# Tuning a minibinder against SlyA

SlyA is a bacterial transcriptional regulator of the MarR family. Here it is the target of a 65-residue, three-helix minibinder.

Target sequence: MEKPLLEMKRFGRKIHLIVEKLAKEQGIESMAGPQGQVLHIVACRAEDGKDTLIKDIEQELDISKSVASNLMKRMEKNGFIQLETSKTDKRAKYIRLTPQSQERMKKIRDFFDEMNRSILNGVSEQELLIFSQVMAKFYQNIESLENGGKDVKVI

Starting binder: SKRKKLEMFFVIFLLAQAIFDLANGDESSEEVASLYLFYLSEKYKGDPIVEKLKKIYKKIIKKKR

The predicted pose of the binder on its target:
């Protein structure tokens, strides 16, 4: 009797190690964590026509003013953002993406697009549909265990 | 397209796996999960599953700070 849920975990672990290795080789691991989250926040807000203040980073990341300030200093030193003081309110500092950070964000998108295409090579739409249906059934069964069961939740 | 939505589900599964590993003490999964979240959040902005996983990830890393 095979243990298919254990094989799924092993498969996911194997892919994660490959992602970690290739990300380091391409130099995009530096965009992981809080710095990448800041770039995403700034880019998404810019898409909506909104400026981003350091206070917005405090709220979005749920971090203190001092932690946010130190993070912004590191990102500015690394060339990923530029802090600009408002001409109308000298106490407001806006966060701007640099061309370097925009190029890095594109590199991350291209990396995952290429990797996903490679991993899914030869996998048909019908096979993907079957996979998604099976995963949905597993998810429903896990929810049933949570209702009557042990506390194994991520939170 | 239908295929692209199915491919998105596959990548979301990989993100969920990385978050699960992180929650169970695999520190190396933090970077991988962060990169997946970046990719999925940009490509599939507003997706309810991605947003739920993002919230779980944020809670895990907040406890570690």
């Amino acid at each position: 009797m095979e243990k298919p849920l254990l094989e799924m975990k092993r498969f996911g672990r194997k892919i994660h190690l490959i992602v970690e290795k290739l990300a380091k080789e391409q130099g995009i691991e530096s965009m992981a964590g809080p710095q990448g989250q800041v770039l995403h926040i700034v880019a998404c807000r810019a898409e909506d026509g909104k400026d981003t203040l350091i206070k917005d980073i405090e709220q979005e990341l749920d971090i203190s003013k001092s932690v946010a300030s130190n993070l912004m200093k590191r990102m500015e030193k690394n060339g990923f953002i530029q802090l600009e003081t408002s001409k109308t309110d000298k106490r407001a500092k806006y966060i701007r993406l640099t061309p370097q950070s925009q190029e890095r964000m594109k590199k991350i998108r291209d990396f995952f697009d290429e990797m996903n295409r490679s991993i899914l090579n030869g996998v048909s739409e019908q096979e993907l549909l079957i996979f998604s249906q099976v995963m949905a059934k597993f998810y429903q069964n896990i929810e049933s265990l949570e209702n009557g069961g042990k506390d194994v939740k991520v939170i | 397209s239908k295929r692209k939505k199915l491919e998105m589900f596959f990548v979301i599964f990989l993100l969920a796996q990385a978050i699960f590993d992180l929650a169970n003490g695999d520190e190396s999964s933090e970077e991988v999960a962060s990169l997946y979240l970046f990719y999925l959040s940009e490509k599939y902005k507003g997706d309810p599953i991605v947003e739920k996983l993002k919230k779980i990830y944020k809670k895990i890393i907040k406890k570690k700070r």

The site on SlyA is mostly helical. It includes nonpolar residues such as F11, I15, F112, L120 and F131, along with polar and charged ones such as H16, H40, E47 and E125. The binder meets it mainly with helices 1 and 2.

Every structure and binding outcome below is computed, and none has been measured. Each variant is built on the baseline, the best design up to that point, and compared with it.

## 1. S34→H

If I had to sum up the prediction for S34→H in a word, it'd be "worse". In helix 2, the binder's serine rests against SlyA's A32 and hydrogen-bonds to the backbone of G33. Histidine moves that bond to A32's backbone and reaches Q37. A small side chain may simply fit better this close to the target's main chain.

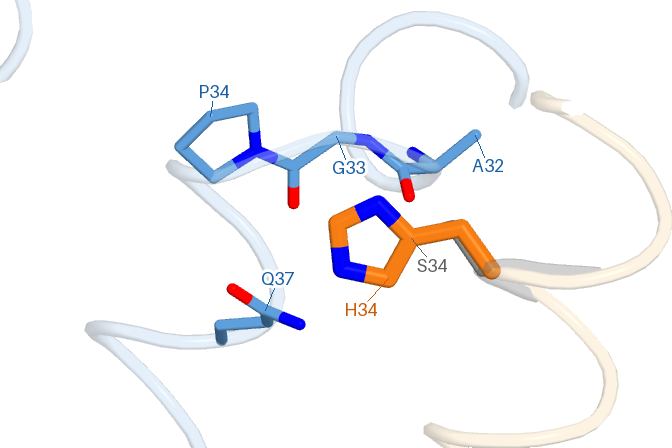
S34→H near SlyA's A32, G33 and Q37, with the old side chain gray, the new one orange and target residues blue. These views use one predicted model apiece and draw its polar contacts as dashes; some don't hold up in repeat predictions, and the text doesn't count them.

## 2. R3→Q/A23→V/D26→E/E42→D

What R3→Q/A23→V/D26→E/E42→D does to predicted binding is leave it about as is. Binder position 3 loses its hydrogen bonds to SlyA's V123 and E125, and loop position 26 loses its salt bridge to the target's R13. Aspartate at 42 still pairs with SlyA's R109, while position 23 stays out of contact. The lost links look dispensable, though the baseline stays unchanged.

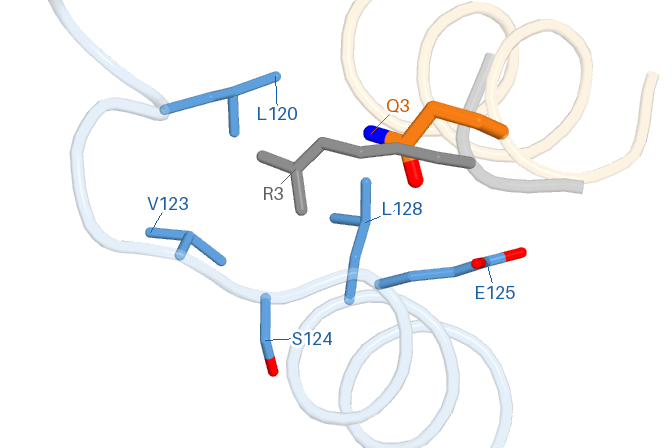
R3→Q beside SlyA's V123, E125 and L128.

## 3. F10→I/L14→Q/Q17→Y/R65→D

F10→I/L14→Q/Q17→Y/R65→D seems to diminish predicted affinity. In helix 1, the binder's F10 nestles among SlyA's F11, I119, L120 and F131, and isoleucine keeps only L120 and F131. Positions 14 and 17 lose hydrogen bonds to the target's H16 and K9, respectively, and position 65 makes no steady contact. Poorer nonpolar filling is a plausible cause, but no change is isolated.

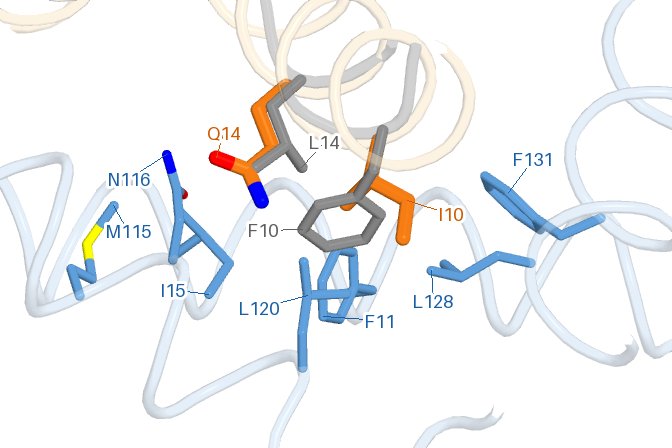
F10→I and L14→Q near SlyA's F11, I15, L120 and F131.

## 4. K2→F/F10→Y/L14→H/L35→K

Our model suggests that K2→F/F10→Y/L14→H/L35→K severely hinders recognition of the target. It finds no reliable bound arrangement, so there are no new contacts to read. In the baseline, binder residues F10, L14 and L35 all lie on nonpolar surface, the last against SlyA's I108 and F112. Putting polar or charged groups at all three probably makes burial costly.

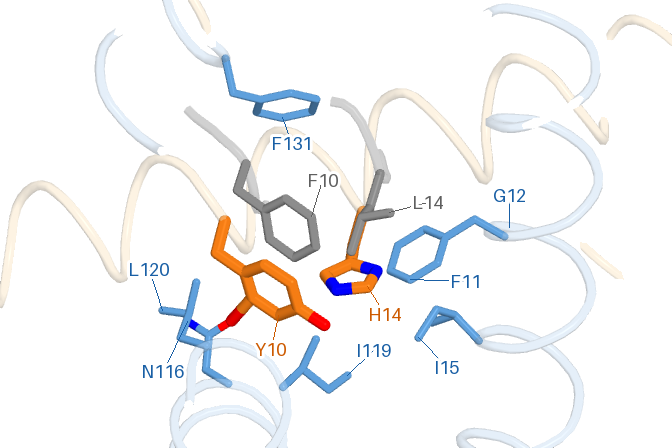
F10→Y and L14→H with SlyA's F11, I15, I119 and L120.

## 5. F38→M/I60→F

The way I see it, F38→M/I60→F is a non-event for predicted binding. Methionine at binder position 38 keeps the ring's contacts with SlyA's H40 and I108, trading M105 for G36. Position 60, in helix 3, stays off the interface. A flexible nonpolar chain apparently serves about as well as a ring at 38, but neither change is kept.

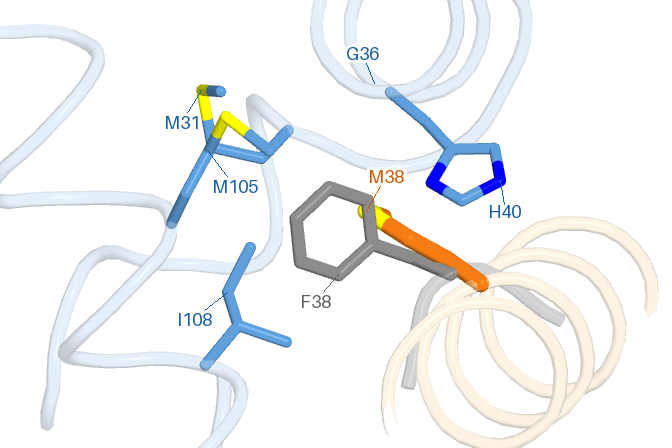
F38→M among SlyA's G36, H40, M105 and I108.

## 6. L6→K

Carrying L6→K, the binder is predicted to hold the target more weakly than the baseline does. Its leucine in helix 1 lies against SlyA's E125, L128 and L129. Lysine still reaches both leucines and forms a salt bridge with E125, while the binder's R3 loses its backbone-mediated hydrogen bonds. The new bridge likely fails to repay placing a charge against nonpolar surface.

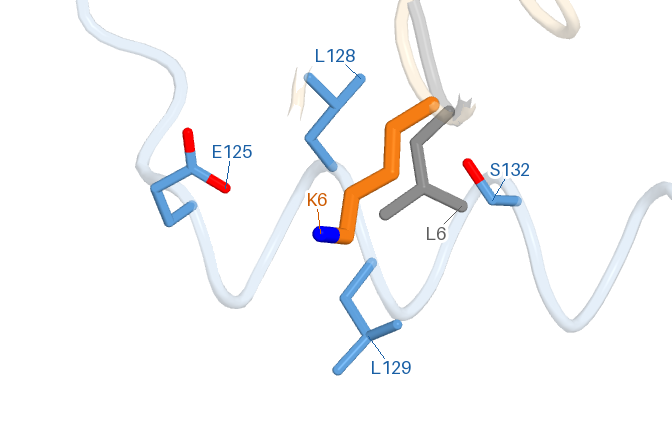
L6→K beside SlyA's E125, L128 and L129.

## 7. K2→R/V11→T

In a word, the prediction for K2→R/V11→T is "better". The binder's K2 merely leans on SlyA's E125, whereas arginine adds a salt bridge. Its V11 only grazes the target's N116, whereas threonine, similar in shape but bearing a hydroxyl, hydrogen-bonds to it. Both changes give a polar residue a partner, so either could be responsible. The pair enters the baseline.

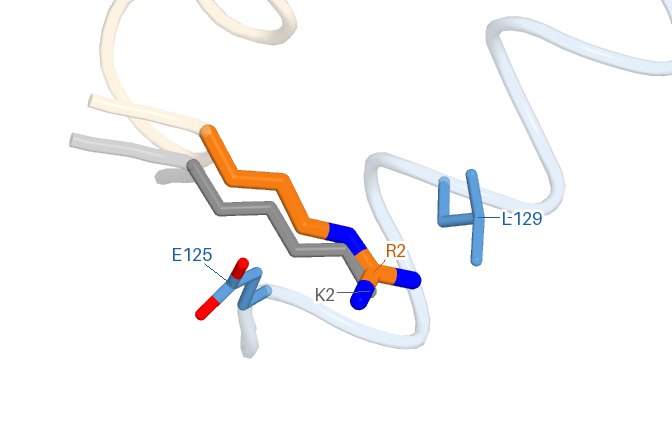
K2→R next to SlyA's E125 and L129.

## 8. L14→A/E31→Q

What L14→A/E31→Q does to modelled binding is weaken it. Alanine at binder position 14 hardly reaches SlyA's I15, and the backbone hydrogen bond to H16 goes too. Glutamine at 31 removes a like-charge encounter with the target's E20 and keeps A32, but loses E29. Easing repulsion ought to help, so I suspect the missing leucine bulk, although the pair can't be separated.

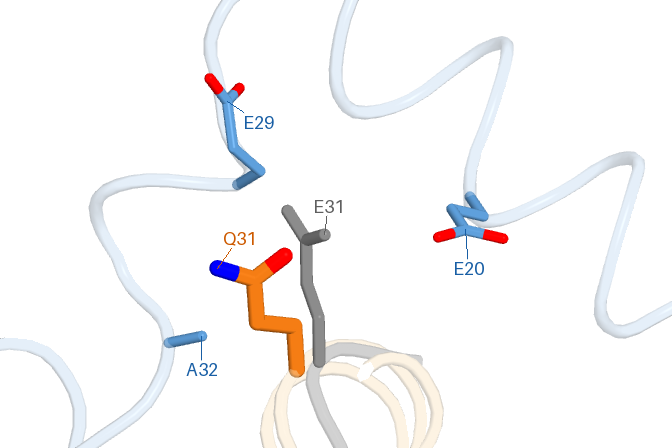
E31→Q near SlyA's E20, E29 and A32.

## 9. E42→R

E42→R seems to enhance affinity in the model. In the current baseline, this helix 2 glutamate only brushes SlyA's H40, M105 and R109. Arginine lies against H40, hydrogen-bonds to it and forms a salt bridge with the target's E47. Its length and positive charge appear to reach partners that glutamate serves poorly. This single change joins the baseline.

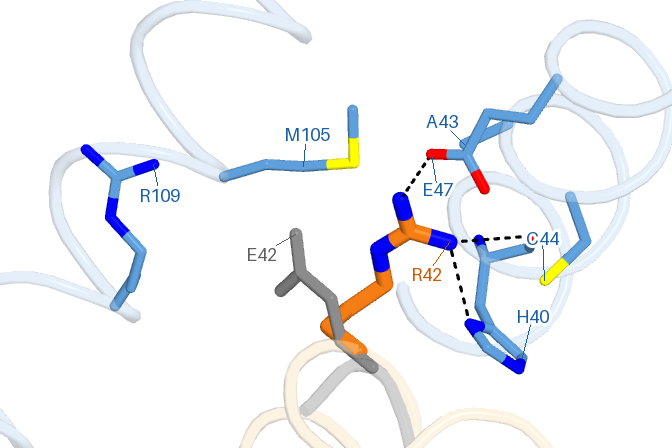
E42→R with SlyA's H40, E47 and R109.

## 10. L14→K/Y36→M

Our model suggests that L14→K/Y36→M hinders recognition of the target. Lysine at binder position 14 still touches SlyA's I15, but brings a charge to that nonpolar spot and loses the backbone bond to H16. Methionine at 36 keeps the tyrosine's contact with the target's F112 and drops V19. Either could contribute, though replacing L14 is now a recurring feature of setbacks.

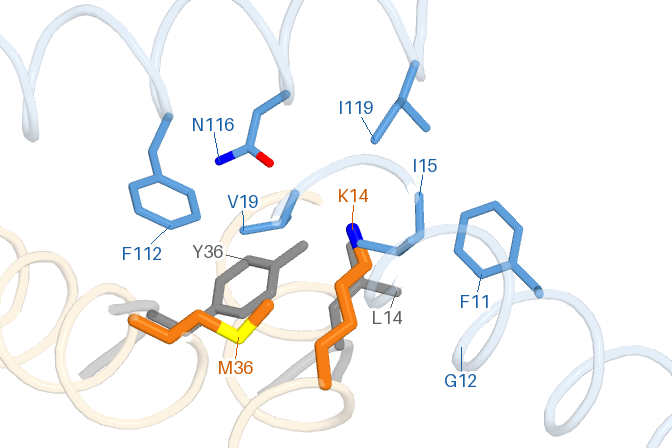
L14→K and Y36→M near SlyA's I15, V19 and F112.

## 11. Q17→L/S29→Y

As I read the prediction, Q17→L/S29→Y makes little difference to binding. Leucine at binder position 17 gives up glutamine's hydrogen bond to the backbone of SlyA's K9 and only skims M8, G12 and H16. Tyrosine at 29 settles against the target's H16, where serine had no steady contact. The loss and gain may cancel, and the baseline stands.

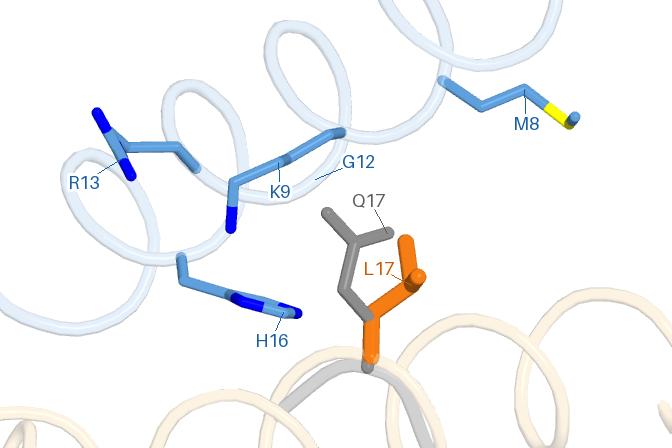
Q17→L near SlyA's K9, G12 and H16.

## 12. F9→K/F10→K

With F9→K/F10→K, the binder's predicted interaction with the target is far weaker than the baseline's. Position 9 lets go of SlyA's F131, S132 and M135. Position 10 keeps the target's F11 but loses I119, L120 and F131, and it hydrogen-bonds to N116 while the binder's T11 stops doing so. Two charges probably cannot replace two rings on such an oily surface.

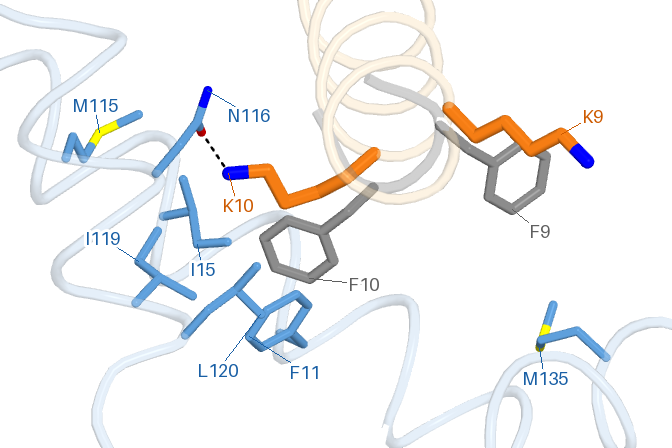
F9→K and F10→K near SlyA's F11, N116, L120 and M135.

## 13. F13→I/L14→Q/D21→E/R42→Q

My one-word summary of the prediction for F13→I/L14→Q/D21→E/R42→Q is "worse". Isoleucine at binder position 13 keeps SlyA's F131 and M135 but loses M8. Glutamine at 14 preserves leucine's contacts, and glutamate at 21 gains a hydrogen bond to the target's H16. Glutamine at 42 forfeits SlyA's H40 and E47, a likely contributor given what arginine achieves alone in variant 9.

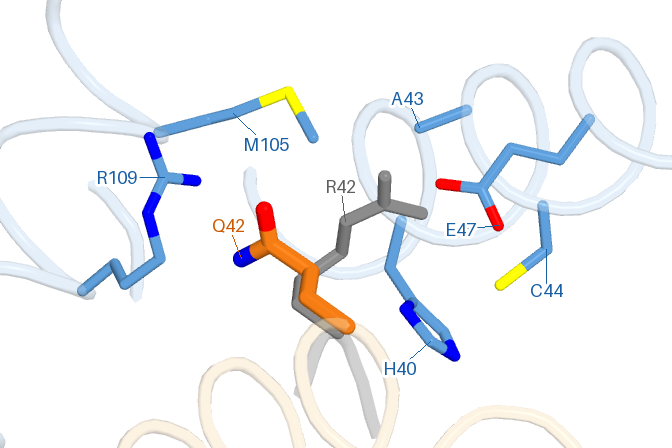
R42→Q with SlyA's H40, E47, M105 and R109.

## 14. K4→R/Y36→I/R42→E/Y57→F

What K4→R/Y36→I/R42→E/Y57→F is expected to do to binding is weaken it. Glutamate at binder position 42 still hydrogen-bonds to SlyA's H40, but cannot form a salt bridge with E47. Isoleucine at 36 holds the target's F112 and loses V19, while positions 4 and 57 have little or no contact either way. Undoing the change from variant 9 is the most natural explanation.

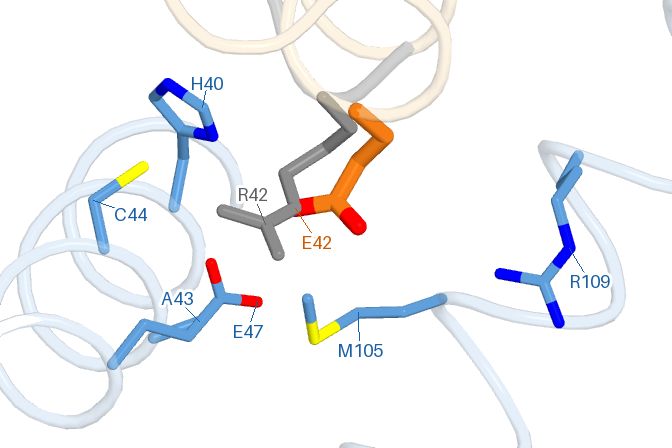
R42→E beside SlyA's H40, E47 and R109.

## 15. Q17→L/S29→Y/V32→T/Y36→I

Q17→L/S29→Y/V32→T/Y36→I seems to raise predicted affinity. Threonine at binder position 32 keeps valine's contacts with SlyA's H16 and V19, drops E20 and adds a hydrogen bond to H16. The binder's Y29 and S28 also engage that histidine. Its L17 now rests on the target's F11 and G12, and its I36 stays on F112.

The changes at 17 and 29 are neutral as a pair in variant 11, which points toward position 32, position 36 or the combination. All four enter the baseline.

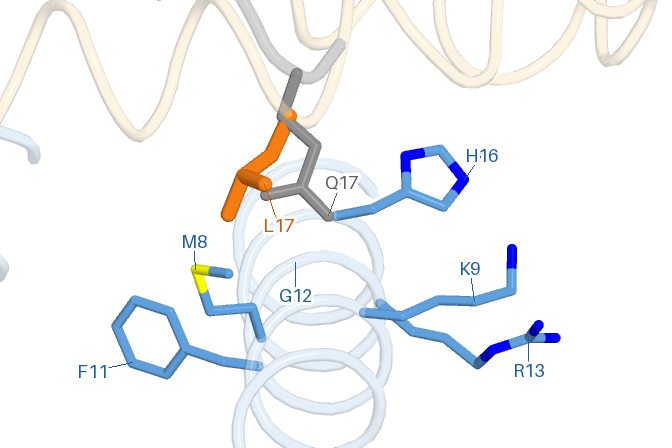
Q17→L near SlyA's F11, G12 and H16.

## 16. L6→W/T32→H/I36→L/K54→N

Our model suggests that L6→W/T32→H/I36→L/K54→N impairs recognition of the target. Tryptophan at binder position 6 keeps SlyA's L128 and L129 and adds S132. Histidine at 32 still bonds to the target's H16 and adds I15, leucine at 36 stays on F112, and position 54 loses a faint touch with H40.

These contacts don't readily explain the result. Bulkier residues may nudge helix 1, since the binder's L14 and L17 slip off SlyA's I15 and G12.

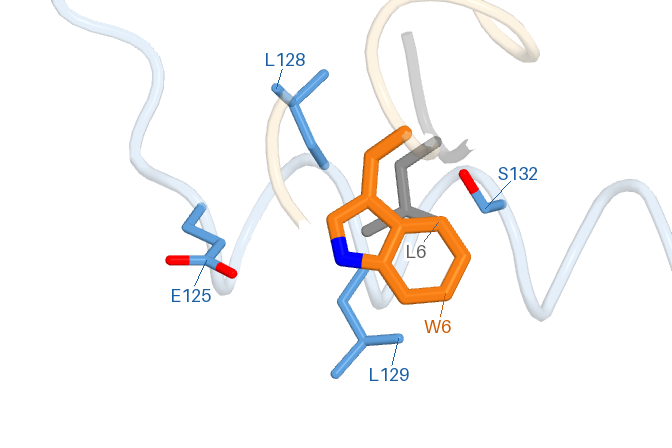
L6→W against SlyA's L128, L129 and S132.

## What SlyA wants from a binder

The best design is variant 15, which carries K2→R/V11→T/Q17→L/S29→Y/V32→T/Y36→I/E42→R. It is predicted to bind far better than the starting binder, with a confidently modelled interface.

Final binder: SRRKKLEMFFTIFLLALAIFDLANGDESYEETASLILFYLSRKYKGDPIVEKLKKIYKKIIKKKR

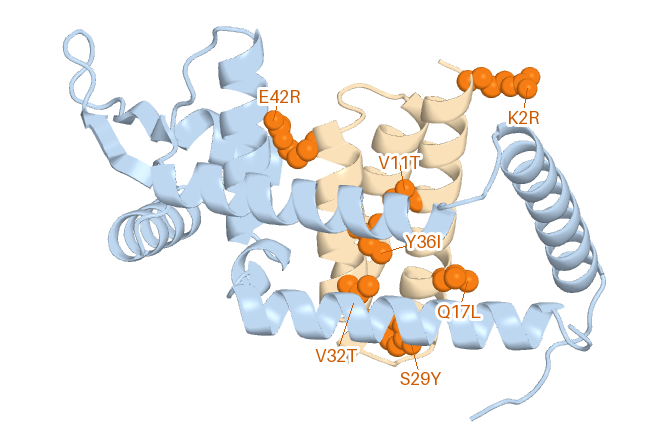
The final complex, with SlyA pale blue, the binder pale orange and side chains that differ from the start as orange spheres.

The predictions favor a nonpolar face on helix 1. The binder's L6, F10, F13 and L14 cover SlyA's F11, I15, L120, L128 and F131, with L17 extending the stripe. On helix 2, binder positions 35, 36 and 38 bring nonpolar side chains to the target's I108 and F112, and 38 appears to accept methionine as well as phenylalanine.

Around that core, the models favor well-matched polar groups. The clearest case is arginine at binder position 42, reaching SlyA's H40 and E47. Arginine at 2 for the target's E125, threonine at 11 for N116, and tyrosine at 29 with threonine at 32 for H16 all come from favorable combinations, so their individual worth is less certain.

The predictions argue against lysine at binder position 6, histidine at 34 and giving up arginine at 42. Every variant replacing F10 or L14 also fares worse, though always alongside other changes. Above all, avoid putting several polar or charged side chains into the nonpolar face, a feature of both of the largest predicted losses.